The starting design was a 66-residue minibinder against a nuclear transport factor 2 family protein from an unclassified Sphingomonas.

Starting binder: RLFFNFDLNDEQIDAFADLLELARQGSLDSEEIMAETEQIAGGDPEKAQQIYNFVKAYAQAYRDQQ

Target: MRFTSATTVMLFLASSTAWAKPPSIEAQLIDREKQSWAAWQGQDVAFWKRHLSTDHVEIDGPNGPQDRDYVINGVANRKCSVASYNLGSFTFRQLGPDAGMLVYRATQEFACGDKHIPNSGWVTSLYQRRGGRWLNVLFEHLLIPPPKPAEPAKG

Co-folded model of the target and the binder:
């Protein structure tokens, strides 16, 4: 007769991390921001409907503030693929118990047929917790020159 | 991250990508950029203005590297 007790004890030990702290608000919001870029790349409209507050403000270049529907329609209707993207240099500021701000660097490359359109920018992304859920309430993308390509050593 | 949401077809996107490159190079003045954006926008003046604003901002950001 074989005892399954050892397996049960090991499963209990794996699940006995009841002391594990939830991720910090910083870690939660960075993870959510990273998920939003994956959802942007994958054109995941359902994610964006859950992610954006009803009063979301998007500032994406010089054409003034845009709303939640602008973002969702852009996700749904984008014809160019996001061939690649990179996020880095995250900073976080908690603005209150239910408000946080991320600032980070983003680069991406659109592929439109055989044409490529790179962009790079500083992002400010604001979150507010409403009804127990973190919603993105502002996303601003300040366009900056892309980093120069890495060059081999001169010589 | 929504750099442009202009509801362009494939041919218009191709022209838009070419326009961005020419504008980045400093090869076009503002009148030439506007003429190209009007054509890309297919006669929609609001869309043309939005594309023009974007092209100017994009070229401004990239020109500092030349």
């Amino acid at each position: 007769m074989r005892f399954t007790s050892a397996t049960t004890v090991m499963l209990f030990l794996a699940s006995s991390t009841a002391w594990a702290k939830p991720p910090s608000i910083e870690a939660q919001l960075i993870d959510r921001e990273k998920q939003s870029w994956a959802a942007w790349q994958g054109q995941d409209v359902a994610f964006w409907k859950r992610h954006l507050s009803t009063d979301h403000v998007e500032i994406d270049g010089p054409n003034g503030p845009q709303d939640r529907d602008y973002v969702i329609n852009g996700v749904a209707n984008r014809k160019c693929s996001v061939a690649s993207y990179n996020l880095g240099s995250f900073t976080f500021r908690q603005l209150g118990p239910d408000a946080g701000m991320l600032v980070y660097r983003a680069t991406q490359e659109f592929a439109c047929g055989d044409k490529h359109i790179p962009n790079s920018g500083w992002v400010t992304s604001l979150y507010q917790r409403r009804g127990g859920r973190w919603l993105n309430v502002l996303f601003e993308h300040l366009l900056i020159p892309p980093p120069k390509p890495a060059e081999p050593a001169k010589g | 991250r929504l750099f442009f949401n202009f509801d362009l077809n494939d041919e218009q996107i191709d022209a838009f990508a070419d326009l961005l490159e020419l504008a980045r190079q400093g090869s076009l003045d503002s009148e030439e950029i506007m003429a190209e954006t009007e054509q890309i926008a297919g006669g929609d003046p609001e869309k043309a203005q939005q594309i023009y604003n974007f092209v100017k901002a994009y070229a401004q950001a990239y020109r500092d590297q030349q």

The binder's N-terminal loop, R1 to N5, lay against a largely aromatic target surface that included W37, W40, Y70 and F110. Its first helix covered target K115 and I117, while its third helix and tail ran past target P62, N63 and L143 toward P146. All structures and binding effects described here were computed, and it would take experiments to confirm them.

## Variant 1: I13V and Q50K

I13V with Q50K was predicted to strengthen binding, and the variant became the parent sequence. In helix 1, the smaller valine kept target K79 but gave up C80 and C112. In helix 3, lysine retained glutamine's packing and backbone hydrogen bond with target N63. Binder A17 now reached target C112 and binder F3 reached target I117, so the benefit may have come from neighbours settling closer.

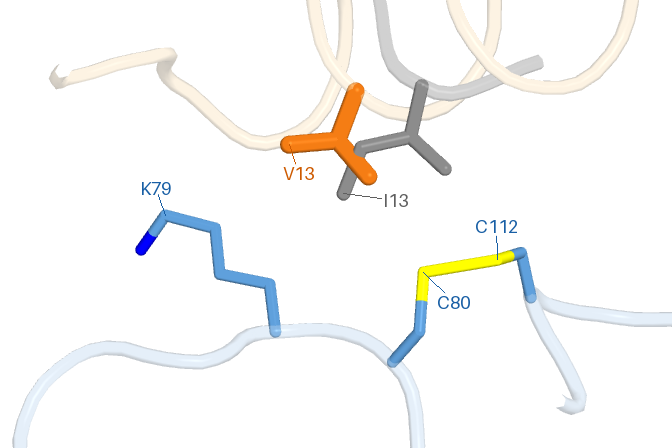
I13V beside target K79, C80 and C112, with the old side chain gray, the new one orange and target residues blue. These views use one predicted model apiece and draw its polar contacts as dashes; the text follows the consensus of the predictions, so the two can differ.

## Variant 2: V13W and A61M

The V13W and A61M variant was expected to be a weaker binder and was dropped. Tryptophan added target C80, and methionine in the tail extended from target L143 to I144 and P145. However, binder F3 and A17 both lost target I117, suggesting that the added bulk disturbed more useful packing.

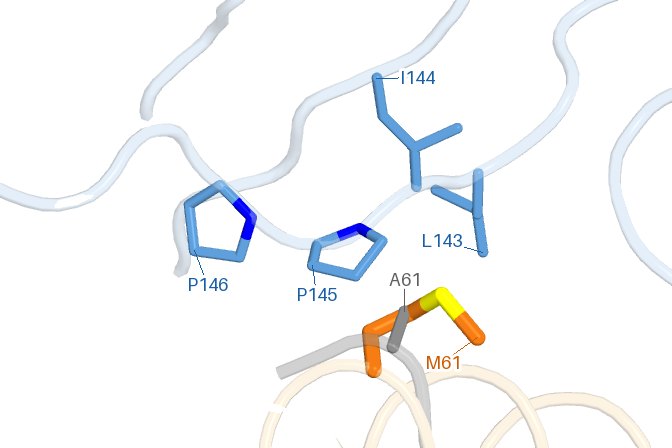
A61M with target L143, I144, P145 and P146.

## Variant 3: N5F and A57N

Predicted binding was essentially unchanged by N5F and A57N, so the parent sequence stayed. Binder N5 had hydrogen-bonded to the backbone of target Y70, whereas phenylalanine only grazed target G74 and N77. Asparagine at 57 rested on target P62, as alanine had. New contacts, including a hydrogen bond from binder R24 to the target H116 backbone, may have compensated.

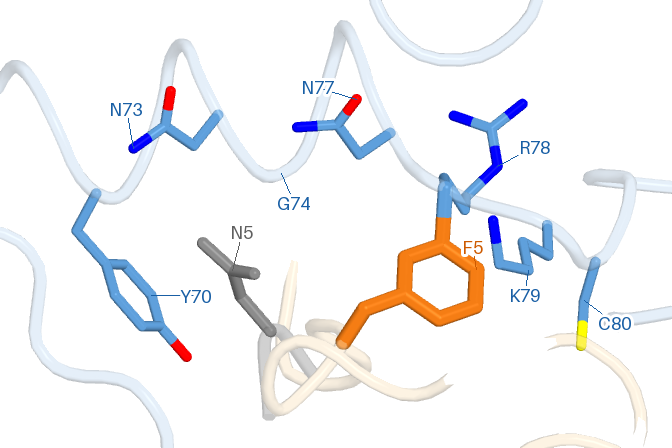
N5F near target Y70, N73, G74 and N77.

## Variant 4: N5D and F54Y

Combining N5D with F54Y was predicted to weaken binding, and neither was kept. Aspartate still touched target Y70 but lost the hydrogen bond, plausibly because it lacks asparagine's amide donor, and also left target G74. Tyrosine at 54, in helix 3, remained as peripheral as phenylalanine had been.

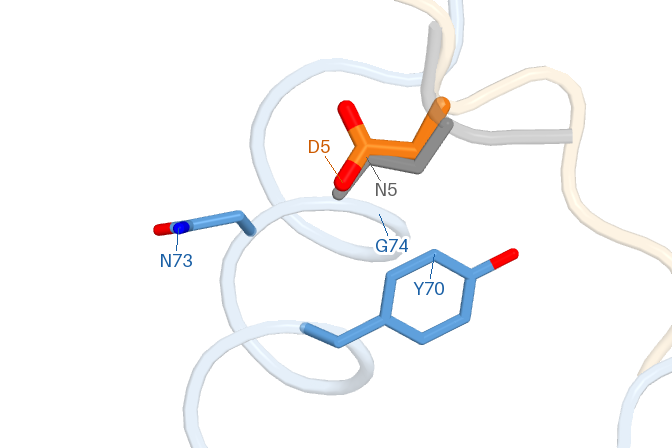
N5D alongside target Y70, N73 and G74.

## Variant 5: N5M and K50T

N5M and K50T were expected to give a weaker binder, leaving the parent sequence in place. Methionine traded target Y70 and G74, hydrogen bond included, for C80. Threonine preserved the contacts with target N63, while binder A17 lost target C112. The larger visible change was at position 5, but neither substitution was tested alone.

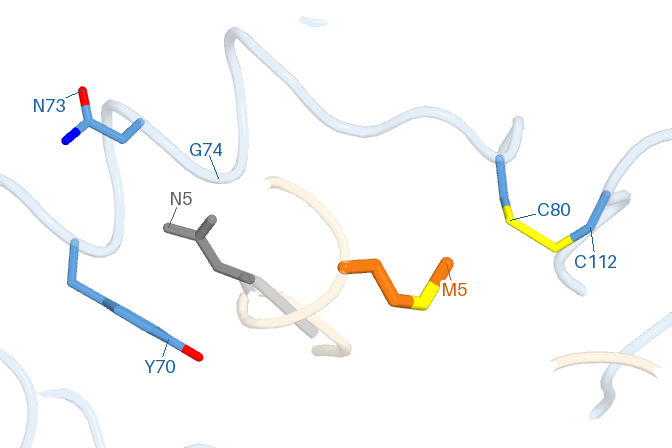
N5M among target Y70, G74, C80 and C112.

## Variant 6: L2V and N5F

The pair L2V and N5F was predicted to weaken binding and was discarded. Valine touched target H141 but lacked leucine's backbone hydrogen bond to target D60. Phenylalanine lay against target W40, Y70 and G74 without asparagine's hydrogen bond. Since N5F had been tolerated in variant 3, L2V was the likelier cause, although the differing partners left that uncertain.

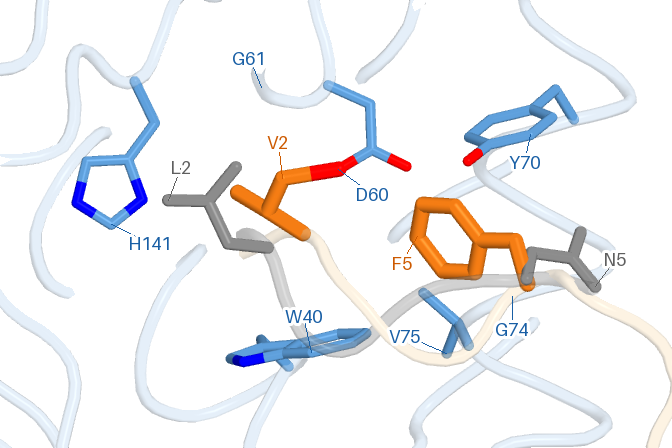
L2V and N5F with target W40, D60, Y70, G74 and H141.

## Variant 7: E21L and A61P

With E21L and A61P, the design was expected to be a stronger binder, and both entered the parent sequence. Glutamate in helix 1 had only brushed target K115, whereas leucine packed against both K115 and I117. A hydrocarbon side chain plausibly suited isoleucine and the aliphatic stem of lysine. Proline at 61 gave up target L143, which binder F3 picked up, and binder R1 gained a backbone hydrogen bond to target Q108.

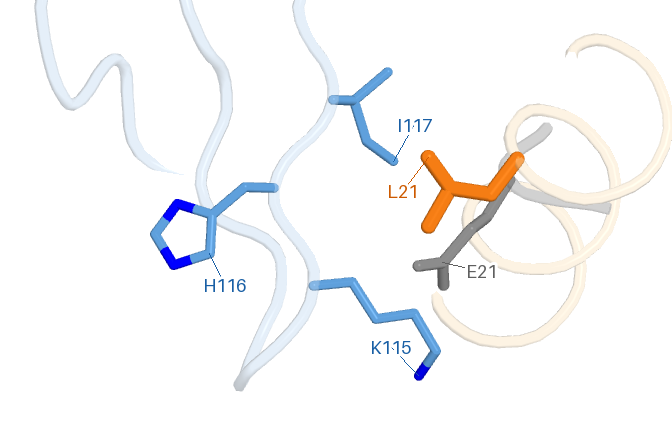
E21L next to target K115, H116 and I117.

## Variant 8: L2I and A57Y

L2I plus A57Y was predicted to strengthen binding, and both were carried forward. Isoleucine kept all of leucine's contacts, including the backbone hydrogen bond to target D60. Alanine at 57 had touched only target P62, but tyrosine spanned G61, P62 and L143 and hydrogen-bonded to the L143 backbone. That reach was the most obvious explanation, though binder R1 also gained target H141 and L2I may have contributed.

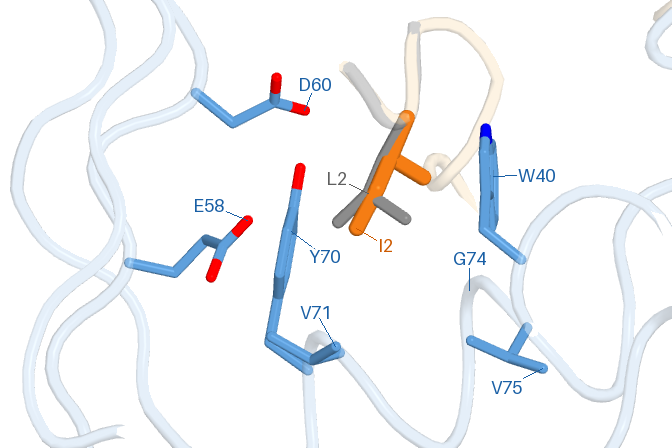
L2I amid target W40, D60, Y70, V71 and G74.

## Variant 9: N9M and L20K

N9M and L20K were predicted to weaken binding greatly and were rejected. Loop position 9 hardly met target K79 with either side chain. In helix 1, lysine largely lost leucine's packing on target I117, and binder F3 lost that residue too. Placing a charge beside this hydrophobic patch was probably costly.

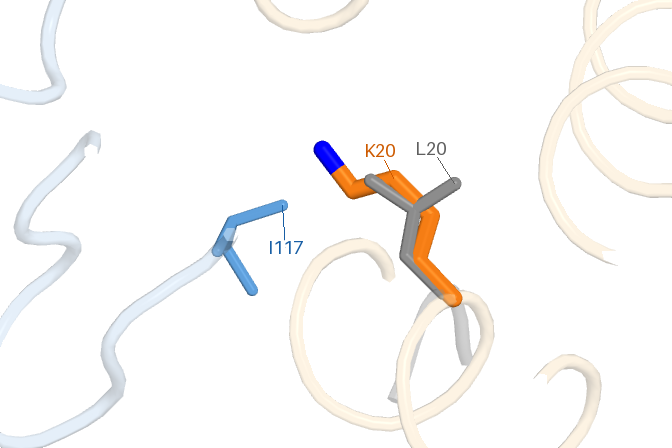
L20K beside target I117.

## Variant 10: N5R and L20F

A much weaker binder was expected from N5R with L20F, so the parent sequence stood. Arginine lost asparagine's hydrogen bonds to target Y70 and N73, while phenylalanine at 20 still covered target I117. Binder R1 also lost its backbone hydrogen bonds to target D60 and Q108, suggesting that one or both larger side chains had unsettled the N-terminal loop.

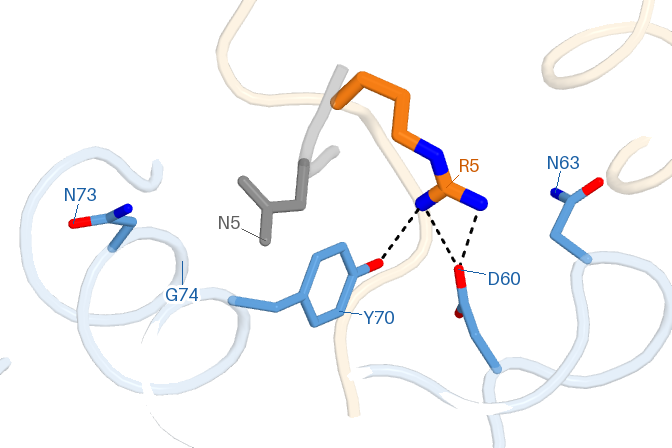
N5R with target D60, N63, Y70, N73 and G74.

## Variant 11: L21M and Y58L

Together, L21M and Y58L were predicted to weaken binding sharply, and neither was retained. Binder Y58, in helix 3, had packed against target I117 and hydrogen-bonded to the target P118 backbone. Leucine, shorter and without a hydroxyl, did neither. Methionine at 21 also let go of target I117, so uncovering that residue may have mattered, as may binder R1's lost bonds to target D60 and Q108.

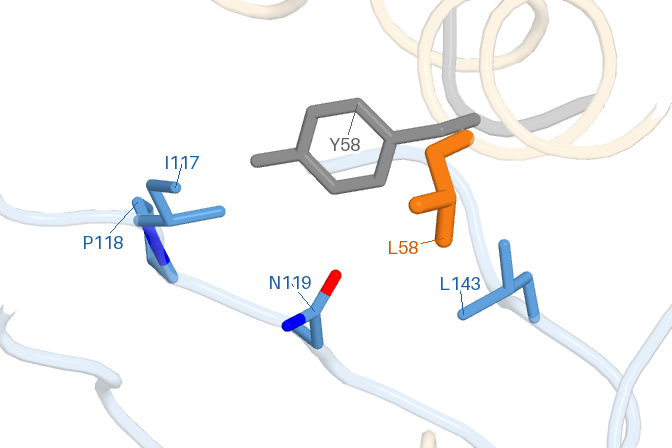
Y58L near target I117, P118, N119 and L143.

## Variant 12: F3I and Y57F

The variant carrying F3I and Y57F was expected to be a weaker binder and was set aside. Binder F3 had sat against target F110, I117, N119 and L143. Isoleucine instead moved to target W40, Y70 and G74 and took over backbone bonding to D60 from binder R1 and I2, as though the loop had slipped in register. Removing the hydroxyl at 57 also removed its hydrogen bond to target L143.

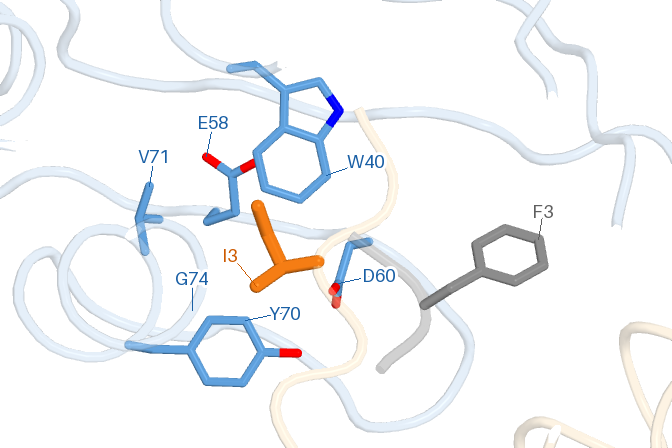
F3I, with the old binder laid onto the new pose, near target W40, D60, Y70 and G74.

## Variant 13: N5K and L21M

N5K with L21M was predicted to weaken binding, and the parent sequence was unchanged. Lysine formed a salt bridge with target D60 but gave up the hydrogen bonds to target Y70 and N73, and binder R1 switched bonding partners. Methionine kept target K115 and I117 this time, which pointed toward the rearranged loop as the cause.

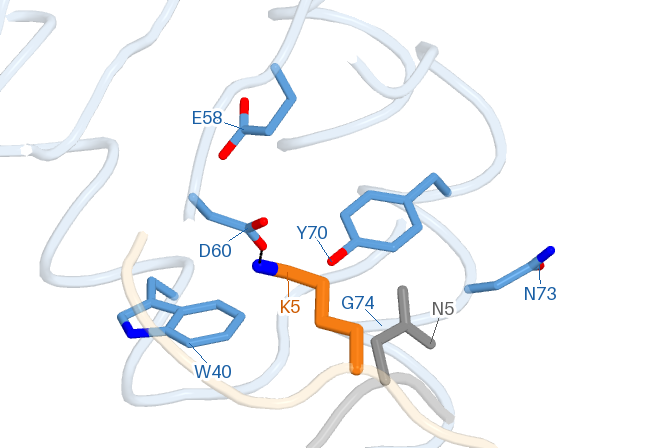
N5K among target W40, D60, Y70, N73 and G74.

## Variant 14: R24A and N53D

Introducing R24A and N53D was expected to yield a weaker binder, so both were dropped. Alanine in helix 1 lost arginine's contact with target P146. In helix 3, aspartate lost asparagine's hydrogen bond to target N63 and most of its contact with P62. Either loss could have mattered, and binder R1 again shed its bonds to target D60 and Q108.

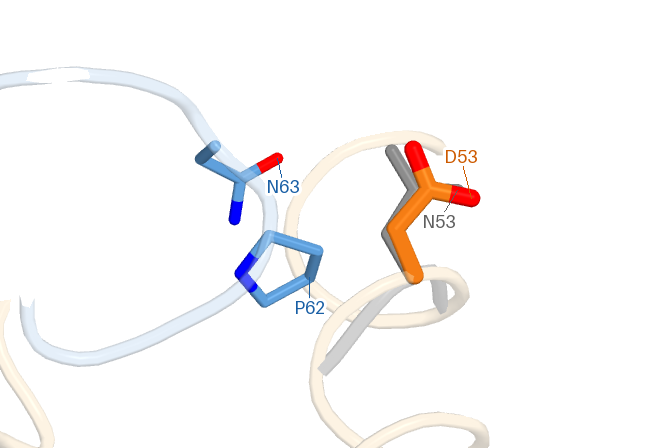
N53D beside target P62 and N63.

## Variant 15: F4Y and D18N

F4Y and D18N were predicted to weaken binding and were not adopted. Binder F4 had occupied a nonpolar patch formed by target C80, F110 and C112. Tyrosine relocated to target W40, Y70 and G74, perhaps because its hydroxyl fitted the original site poorly. Neutral asparagine at 18, in helix 1, still touched target K115 but could not keep the salt bridge.

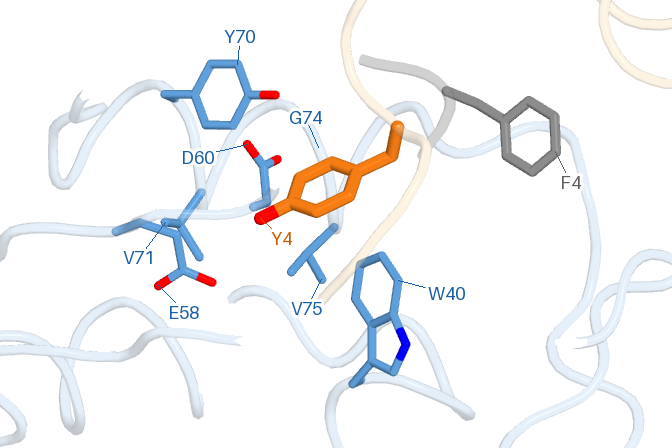
F4Y with target W40, D60, Y70 and G74.

## Variant 16: F4I and A17L

F4I combined with A17L was expected to make a far weaker binder and was discarded. Isoleucine lost target F110 and C112 and only skimmed C80, consistent with that patch preferring a flat, nonpolar ring. Leucine at 17 kept target C112 and I117 but lost K115, and may have crowded helix 1 against the target. Binder R1's bonds to target D60 and Q108 also disappeared.

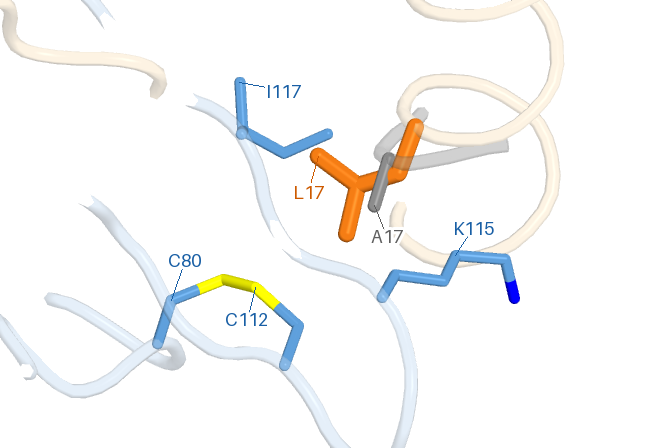
A17L near target C80, C112, K115 and I117.

## Variant 17: K50T and Y62D

The substitutions K50T and Y62D were predicted to weaken binding, and the parent sequence was kept. Threonine again maintained the contacts with target N63. In the tail, binder Y62 had lain along target P146, P147 and K148, whereas aspartate merely grazed P145. Aromatic rings pack well on prolines, making this a plausible loss, although K50T, present in both this variant and variant 5, could not be cleared.

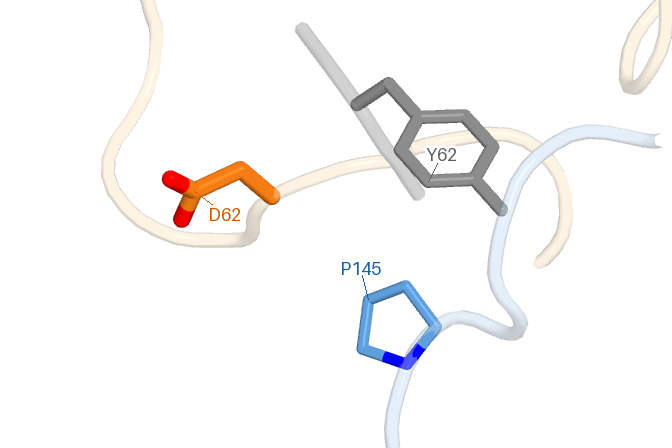
Y62D, with the old binder laid onto the new pose, beside target P145.

## The final design and what the target favored

The best design overall was variant 8, which carried L2I, I13V, E21L, Q50K, A57Y and A61P. It was expected to be a much stronger binder than the starting design, and its interface was modelled with confidence.

Final binder: RIFFNFDLNDEQVDAFADLLLLARQGSLDSEEIMAETEQIAGGDPEKAQKIYNFVKYYAQPYRDQQ

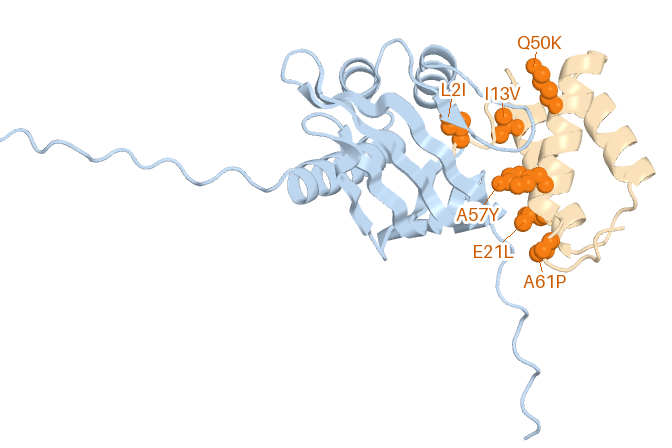
The whole final complex, with the target pale blue, the binder pale orange and side chains that differ from the start as orange spheres.

Because substitutions came in pairs, preferences at single positions remained inferences. In the binder's N-terminal loop, the predictions favored R1 against the target's tryptophans and paired with target E58, isoleucine or leucine at 2, and phenylalanines at 3 and 4. Asparagine suited position 5, where no replacement appeared in an improved variant, though phenylalanine was once tolerated.

Along binder helix 1, they favored a small residue at 17 and leucines at 20 and 21 around target I117, with aspartates at 14 and 18 pairing with target K115. Further on, they favored binder N53 bonding to target N63, tyrosines at 57 and 58 that both packed and hydrogen-bonded to the target backbone, and an aromatic at 62 along the target's prolines. They disfavored charge at binder position 20, extra bulk at 13 or 17, aspartate at 53 or 62, and changes that pulled the N-terminal loop out of register, even when those brought new contacts.